How can a helical binder hold on to a site that mixes oily rings, small polar groups and charges of both signs? The target, a DUF952 domain-containing protein from Micromonosporaceae, presents proline and phenylalanine rings beside serines, an arginine and several acids. A partner must cover the greasy parts without stranding polar groups away from water.

Target: MLIYKILLPAEWAEFESAGRFDGSPFDHSSGFIHCSSRAQVGATALRFFAQEPALVVVALDAGLLGAAVRWEDTSDGGSFPHVYSALPRDAVVAVHHVPGASSVDDVLGRG

Starting binder, an 88-residue minibinder: QKERKRLLISYIEAFLRILDSLEEELRNDRDFQRMHKYFVERGKKMEEMSEAELAKFASSLRQFFRYIEDNFPGFSFDDEALEEAAKQ

In silico complex, binder last:
């Protein structure tokens, strides 16, 4: 099963170099790494990353993350995957470079 | 370079001032207080951050404003107004 993390290009560069992603400042403030399902990721990009000129969306194997993944309800409905650990590079199964939030669904759909 | 860092710092300071103005209204919400405290404490070290670190910090503050809108009815933060306030 795949879950998705929206990263800034600089965050992906750090993730790739370090072999793990410890979370954005927003993730740290929340206490977990915010991820999305395939159905959620496009709307999440538009909602939270509309101002970013480019994004990197990584697909993660939730099975490799194991019990660190918790599907938790949000106030506005829907269950979102929250990851209570760093993301290891080995869990990344695909990397998508996207020219802005509005392109996420198109880029991921082309596959 | 140095000018881009100054603009980012000014931008972040404006965002933090807006968040501080919400503290009294939201002071009893544990999630808001934890998240706000994180950004305030991190913001004290902005002069030590690289431009890339400042850009990530600013992006995360924008995400926090969207979180506030989604979790606390009656709050709305216009992106253009936030950017304009940062230029003040």

Nothing here was assayed: all structures and effects on binding are predicted by a model. Each mutant is made from the best design so far and compared with it.

Is M35D's neighbor-free chemistry the issue, or its partner's? That is a difficulty throughout, since the binder's mutations come in pairs.

The first mutant is M35->D/S59->R. The binder's M35, on helix 2, lies against the target's F26 and S29, while S59, on helix 3, hydrogen-bonds to the target's E52. Is the pair harmful or helpful? Very harmful, by prediction. No reliable bound arrangement emerges, so the new contacts are unknown. Burying an aspartate beside an aromatic ring may be costly, though the bulkier arginine could also be responsible.

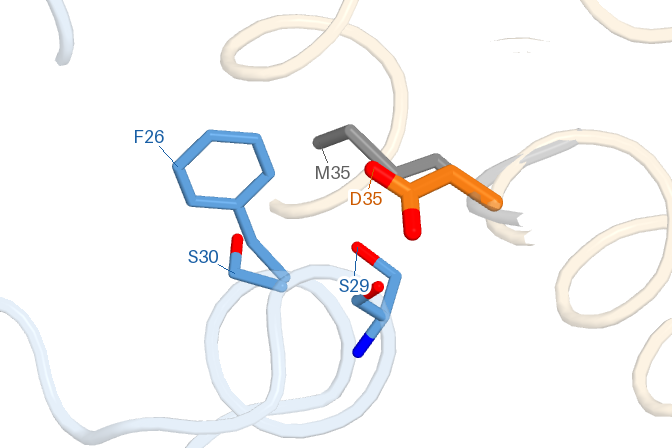
M35->D, laid onto the earlier design's pose near the target's F26, S29 and S30, with the old side chain gray, the new one orange and target residues blue. In every panel, a dashed line is a polar contact in that particular model; the text follows the consensus of the predictions, so the two can differ.

In helix 3, R66 rests on the target's R47 and F48, despite sharing R47's charge, and N71 hydrogen-bonds to the target's S75. Is R66->N/N71->D better, worse or a tie? Far worse, in the model. N66 bonds to the R47 backbone and still meets F48, but D71 only grazes S75, and the binder's E69 loses its salt bridge to R47. Those losses may outweigh any relief from repulsion.

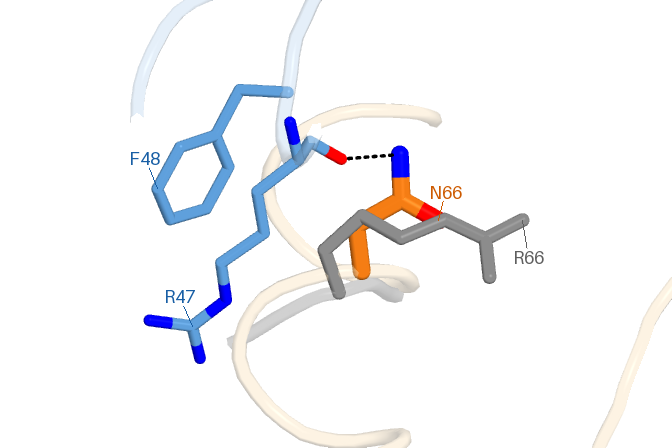
R66->N beside the target's R47 and F48.

Could M35->S/R66->Q weaken the interaction, replacing the side chains that cover the target's F26 and S29, and R47 and F48? Yes, it likely does. S35 bonds to the S29 backbone but leaves F26. Q66 keeps the old packing, yet the binder's E69 bridge to R47 and D79 hydrogen bond to the target's Q51 disappear. One new hydrogen bond seems poor compensation.

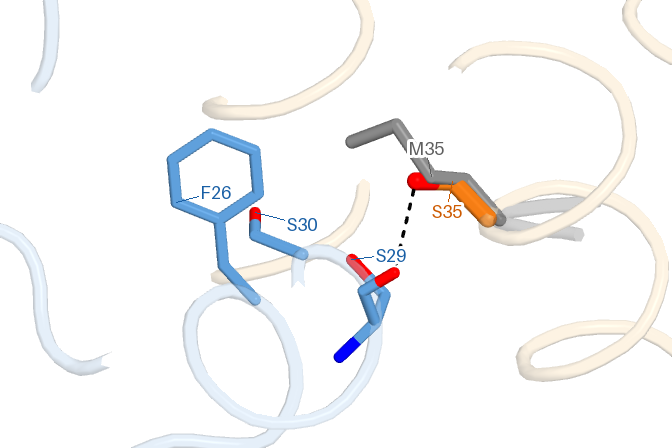
M35->S near the target's F26, S29 and S30.

S60, in helix 3, touches the target's P25 and F26 and bonds to the F26 backbone; Y67 also leans on F26. Is binding lost with S60->G/Y67->W? No, a gain is predicted, and both mutations carry forward. G60 makes little contact, W67 stays on F26, and the binder's K56 now reaches P25. Glycine may let the helix settle closer, or tryptophan may cover the ring better; the credit cannot be divided.

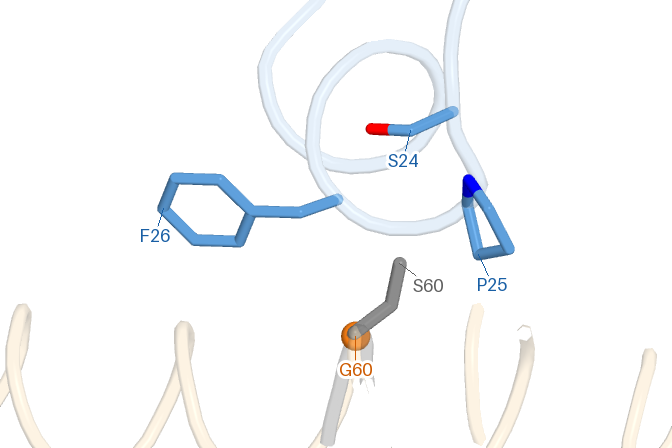
S60->G beside the target's S24, P25 and F26.

What is the verdict on Q63->I/E69->Q? The binder's Q63 sits among the target's F26, F48 and F49, and E69 pairs with the target's R47. Unfavorable: weaker binding is expected. I63 touches the same rings, but Q69 has no lasting partner, and the binder's S59 loses its bond to E52. Removing the charge pair is a plausible cause.

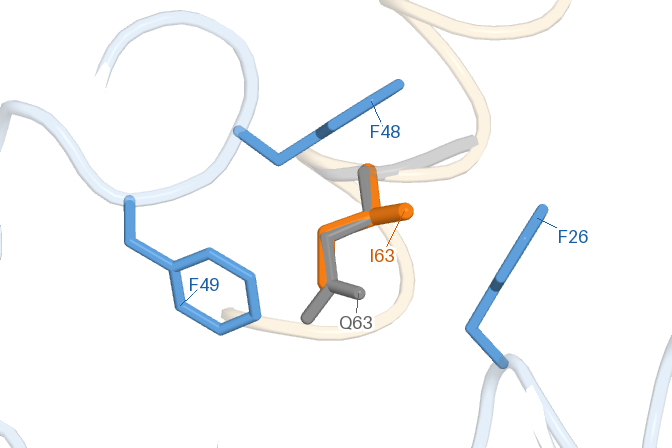
Q63->I among the target's F26, F48 and F49.

Does R34->M/Q63->L hurt or help? R34, on helix 2, began with hydrogen bonds to the backbone of the target's S29 and S30, and Q63 faces the phenylalanine cluster. It hurts predicted binding badly, leaving no trustworthy pose. Methionine cannot donate arginine's hydrogen bonds, which may loosen this edge, although leucine may contribute too.

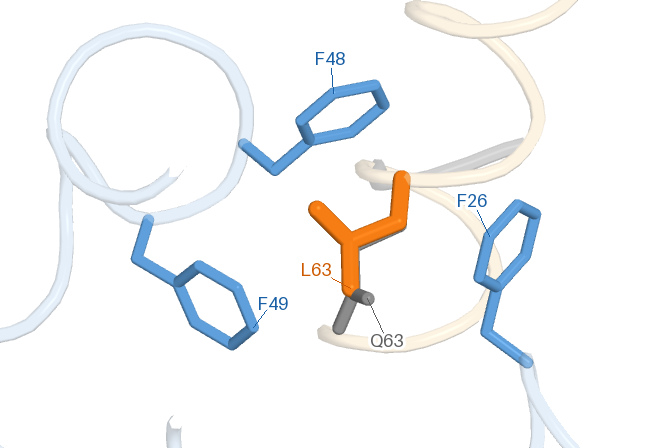
Q63->L, laid onto the earlier design's pose, with the target's F26, F48 and F49.

The binder's D70 pairs with the target's R47, bonds to S75 through backbone and lies near the like-charged D76; R66 rests on R47 and F48. Is R66->E/D70->F helpful or harmful? Harmful, the model says. E66 keeps the packing without forming a salt bridge, F70 merely lies against R47 and D76, and the binder's E69 bridge goes too. Leaving R47 without these acidic partners probably costs more than the ring gains.

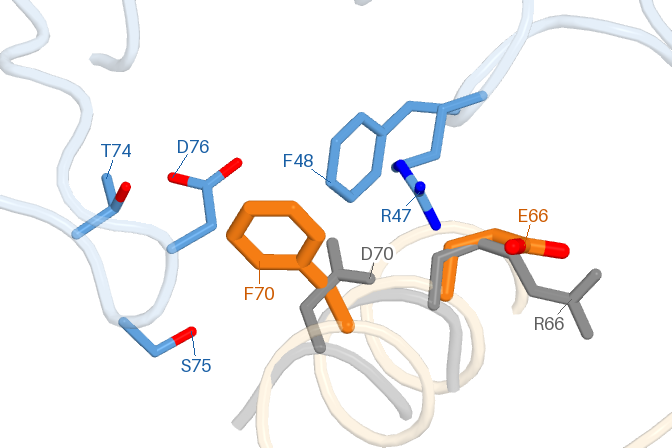
R66->E and D70->F near the target's R47, F48, S75 and D76.

Would you call D70->E/N71->D better, worse or tied? D70 bridges to the target's R47, and N71 now only brushes the target's S75. Worse, as computed. E70 keeps the bridge and D71 bonds to S75, but the backbone bond from position 70 and the E69 bridge are lost. Extra length and charge near the target's acidic D76 may unsettle the arrangement.

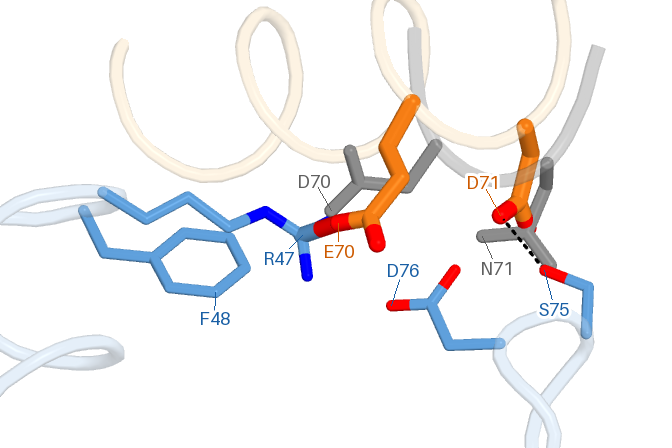
D70->E and N71->D near the target's R47, S75 and D76.

In helix 3, R62 touches the target's Q51 and pairs with E52, while F64 meets the target's F26. Could R62->N/F64->V weaken the interaction? Unlikely; it should stay similar, and the mutant is not kept. N62 skims F48 and Q51, and V64 still reaches F26. The binder's R34 and M35 gain packing around the target's S29 and S30, perhaps offsetting lost hydrogen bonds from R34 and D79.

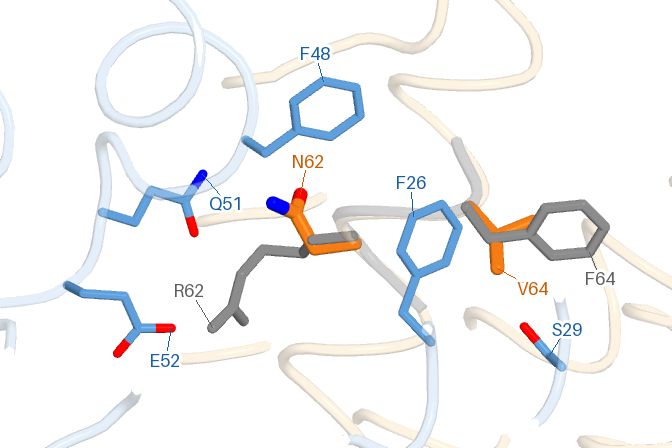
R62->N and F64->V with the target's F26, F48, Q51 and E52.

The binder's K56, on helix 3, touches the target's E11 and P25 and pairs with E14; Q63 faces the target's three phenylalanines. Is binding lost with K56->Y/Q63->L? Yes, predicted binding declines. Y56 spreads over L8, E11, S24 and P25 and bonds to E11, and L63 retains the rings. However, the binder's S59 and D79 lose their bonds to E52 and Q51, suggesting that the new shapes shift the helix.

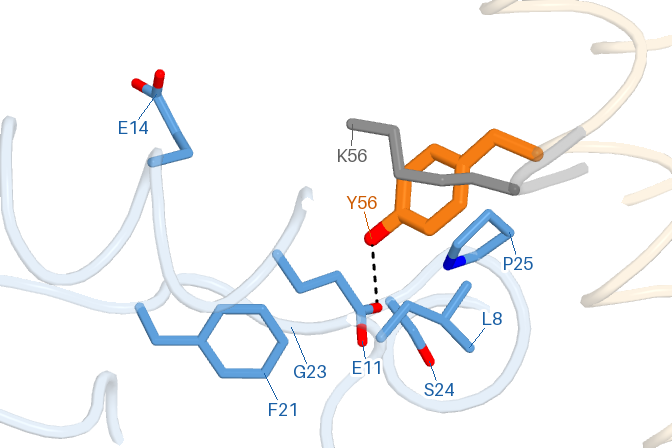
K56->Y among the target's L8, E11, E14, S24 and P25.

What is the verdict on M35->S/G60->V, where M35 covers the target's F26 and S29 and G60 scarcely meets P25 and F26? Strongly unfavorable: the model finds no convincing complex. M35->S appeared earlier in a milder setback, so a branched valine crowding the target's rings is a reasonable suspect, though the other residues differed then.

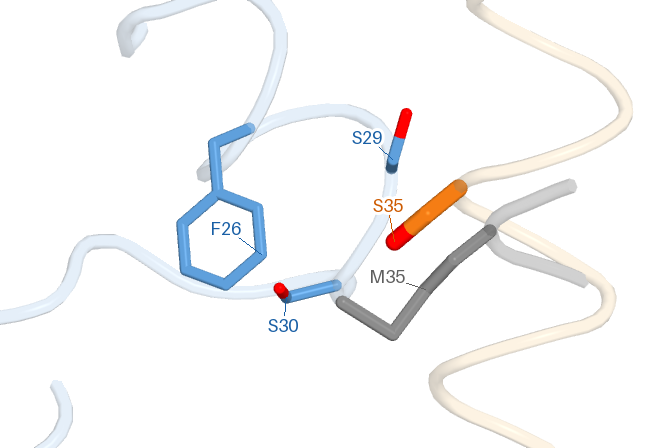
M35->S beside the target's F26, S29 and S30.

F39, on helix 2, lies against the target's P25 and S29, and G60 is close to P25 and F26. Does F39->R/G60->A help or hurt? It hurts severely in the prediction, with no dependable pose. Arginine may bring a charge into a spot suited to a ring. Alanine might crowd the target, but the starting serine fitted here, so size alone is a doubtful explanation.

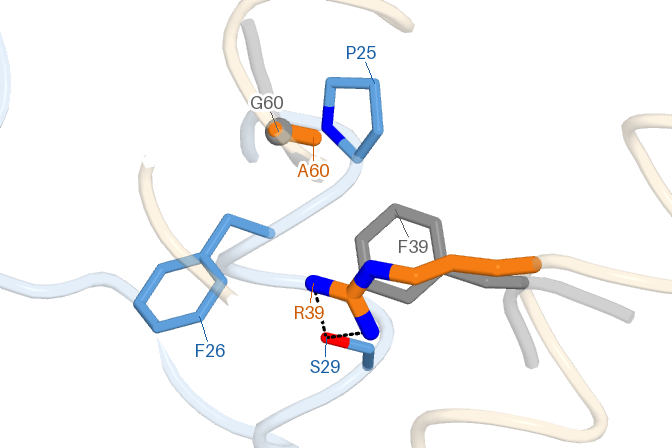
F39->R and G60->A near the target's P25, F26 and S29.

Is S59->N/E69->R harmful or helpful, given that S59 bonds to the target's E52 and E69 pairs with the target's R47? It is predicted to be very harmful. N59 keeps the E52 bond and adds contact with L8, but R69 finds no stable partner. The binder's R66 also leaves R47, and D79 loses its bond to Q51. Reversing the charge probably drives R47 away.

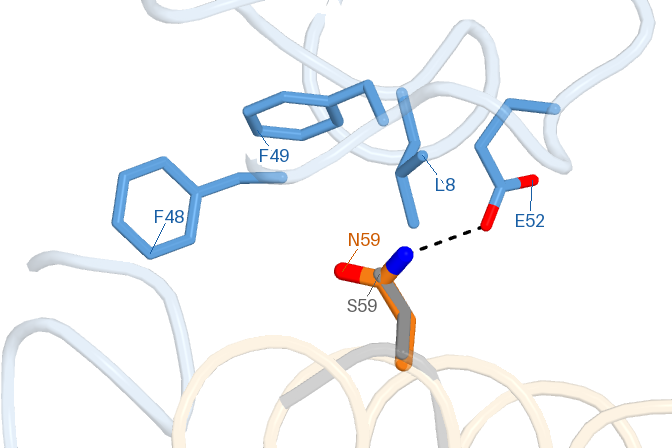
S59->N near the target's L8, F49 and E52.

I9, on helix 1, has no regular contact with the target, whereas K56 meets the target's E11, E14 and P25. Is I9->R/K56->S better, worse or a tie? Better, by prediction, and both mutations are kept. R9 stays off the interface. S56 gives up the E14 salt bridge but bonds to E11 and still touches P25, against which the binder's F57 now packs. A compact polar residue may seat better here, though an indirect effect of R9 remains possible.

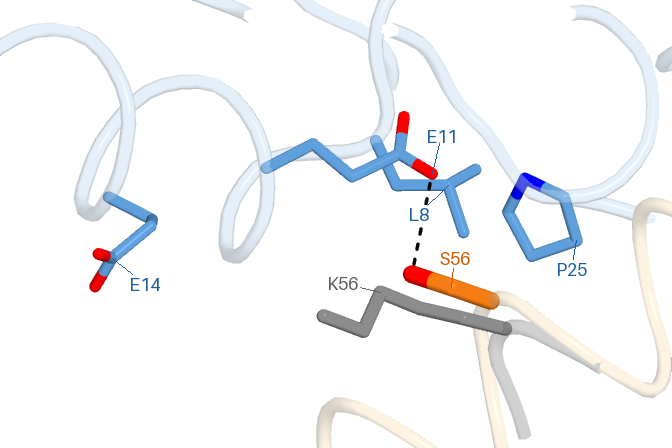
K56->S with the target's L8, E11, E14 and P25.

The binder's M35 and W67 both touch the target's F26, and M35 also meets S29. Could M35->W/W67->I weaken the interaction? Yes, probably by a lot. W35 touches S29 but misses F26, while I67 meets F26 and F48. The binder's E69 bridge to R47 and D70 backbone bond to S75 vanish, hinting that redistributed bulk disturbs the fit.

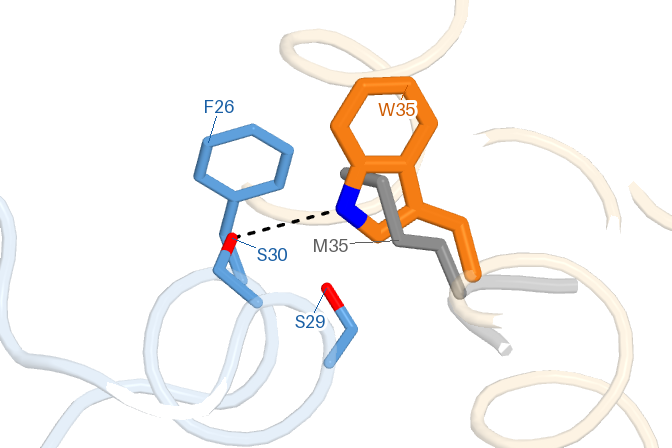
M35->W near the target's F26, S29 and S30.

Is binding lost with R62->P/E69->S, which replaces the partners of the target's Q51 and R47? Yes, modelled binding declines steeply. P62 makes no sustained contact, S69 hardly reaches R47, and the binder's S56 comes away from the target's E11 and P25. Proline may distort helix 3, compounding the missing salt bridge.

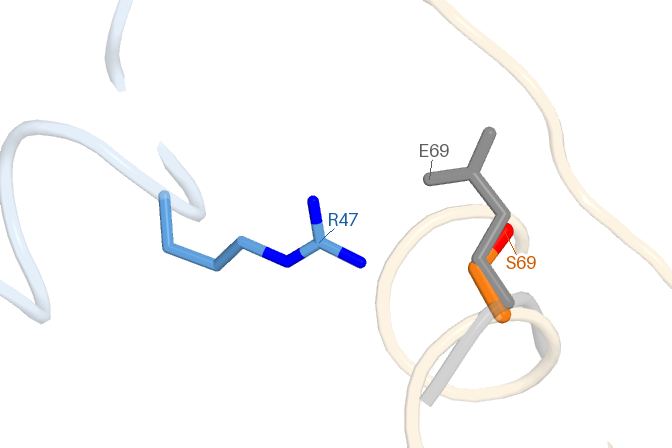
E69->S beside the target's R47.

Neither V40, on helix 2, nor I68, on helix 3, is in steady contact with the target. What is the verdict on V40->K/I68->V? Indifferent: no real change is expected, and the mutations are dropped. The new side chains also stay clear of the target, which probably explains the tie.

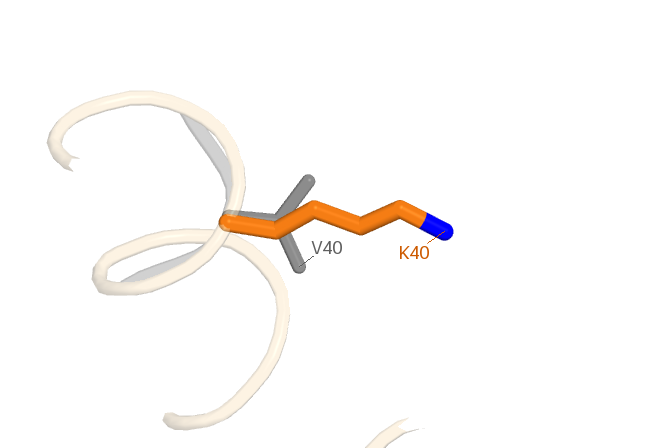
V40->K, with no target residue near enough to draw.

Does M35->F/R62->E hurt or help, with M35 lying on the target's F26 and S29 and R62 on the target's Q51? It hurts predicted binding greatly. F35 keeps both contacts and adds S30, E62 only grazes F48 and Q51, and the binder's D70 loses its backbone bond to S75. A rigid ring may fit less well than methionine, or the new acid may repel the target's E52; the contacts do not settle it.

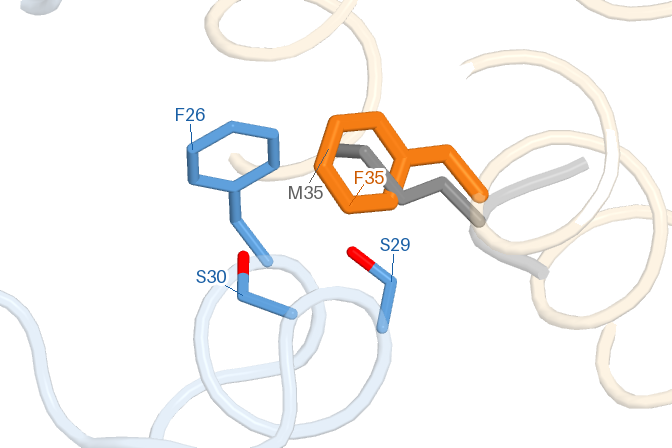
M35->F against the target's F26, S29 and S30.

The best design overall carries I9->R/K56->S/S60->G/Y67->W. It has a confidently modelled interface and is predicted to bind better than the start.

Final binder: QKERKRLLRSYIEAFLRILDSLEEELRNDRDFQRMHKYFVERGKKMEEMSEAELASFASGLRQFFRWIEDNFPGFSFDDEALEEAAKQ

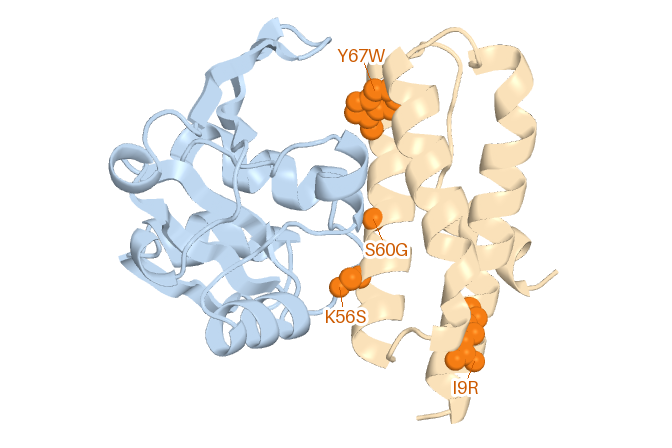
The final complex, with the target pale blue, the binder pale orange and side chains that differ from the start as orange spheres.

So what does this target want? The predictions favor nonpolar cover for its P25, F26 and S29, supplied by the binder's M35, Y38, F39, F57, F64 and W67, with glycine at 60. Position 64 tolerates valine, at least alongside N62. Every mutant replacing the flexible M35 fares worse, as does every one replacing Q63, even though hydrophobic residues look natural among the target's phenylalanines.

Around that center, the predictions favor polar partners: the binder's R34 for the target's S30 backbone, a small S56 for E11, S59 for E52, N71 for S75 and D79 for Q51. The target's R47 is best served by the binder's E69 and D70, with R66 retained despite its like charge; every mutant that loses the E69 salt bridge does worse. Avoid charges on the nonpolar patch, added bulk at 60 and proline within helix 3. Because the mutations come in pairs, these preferences are inferences, firmest where several mutants agree.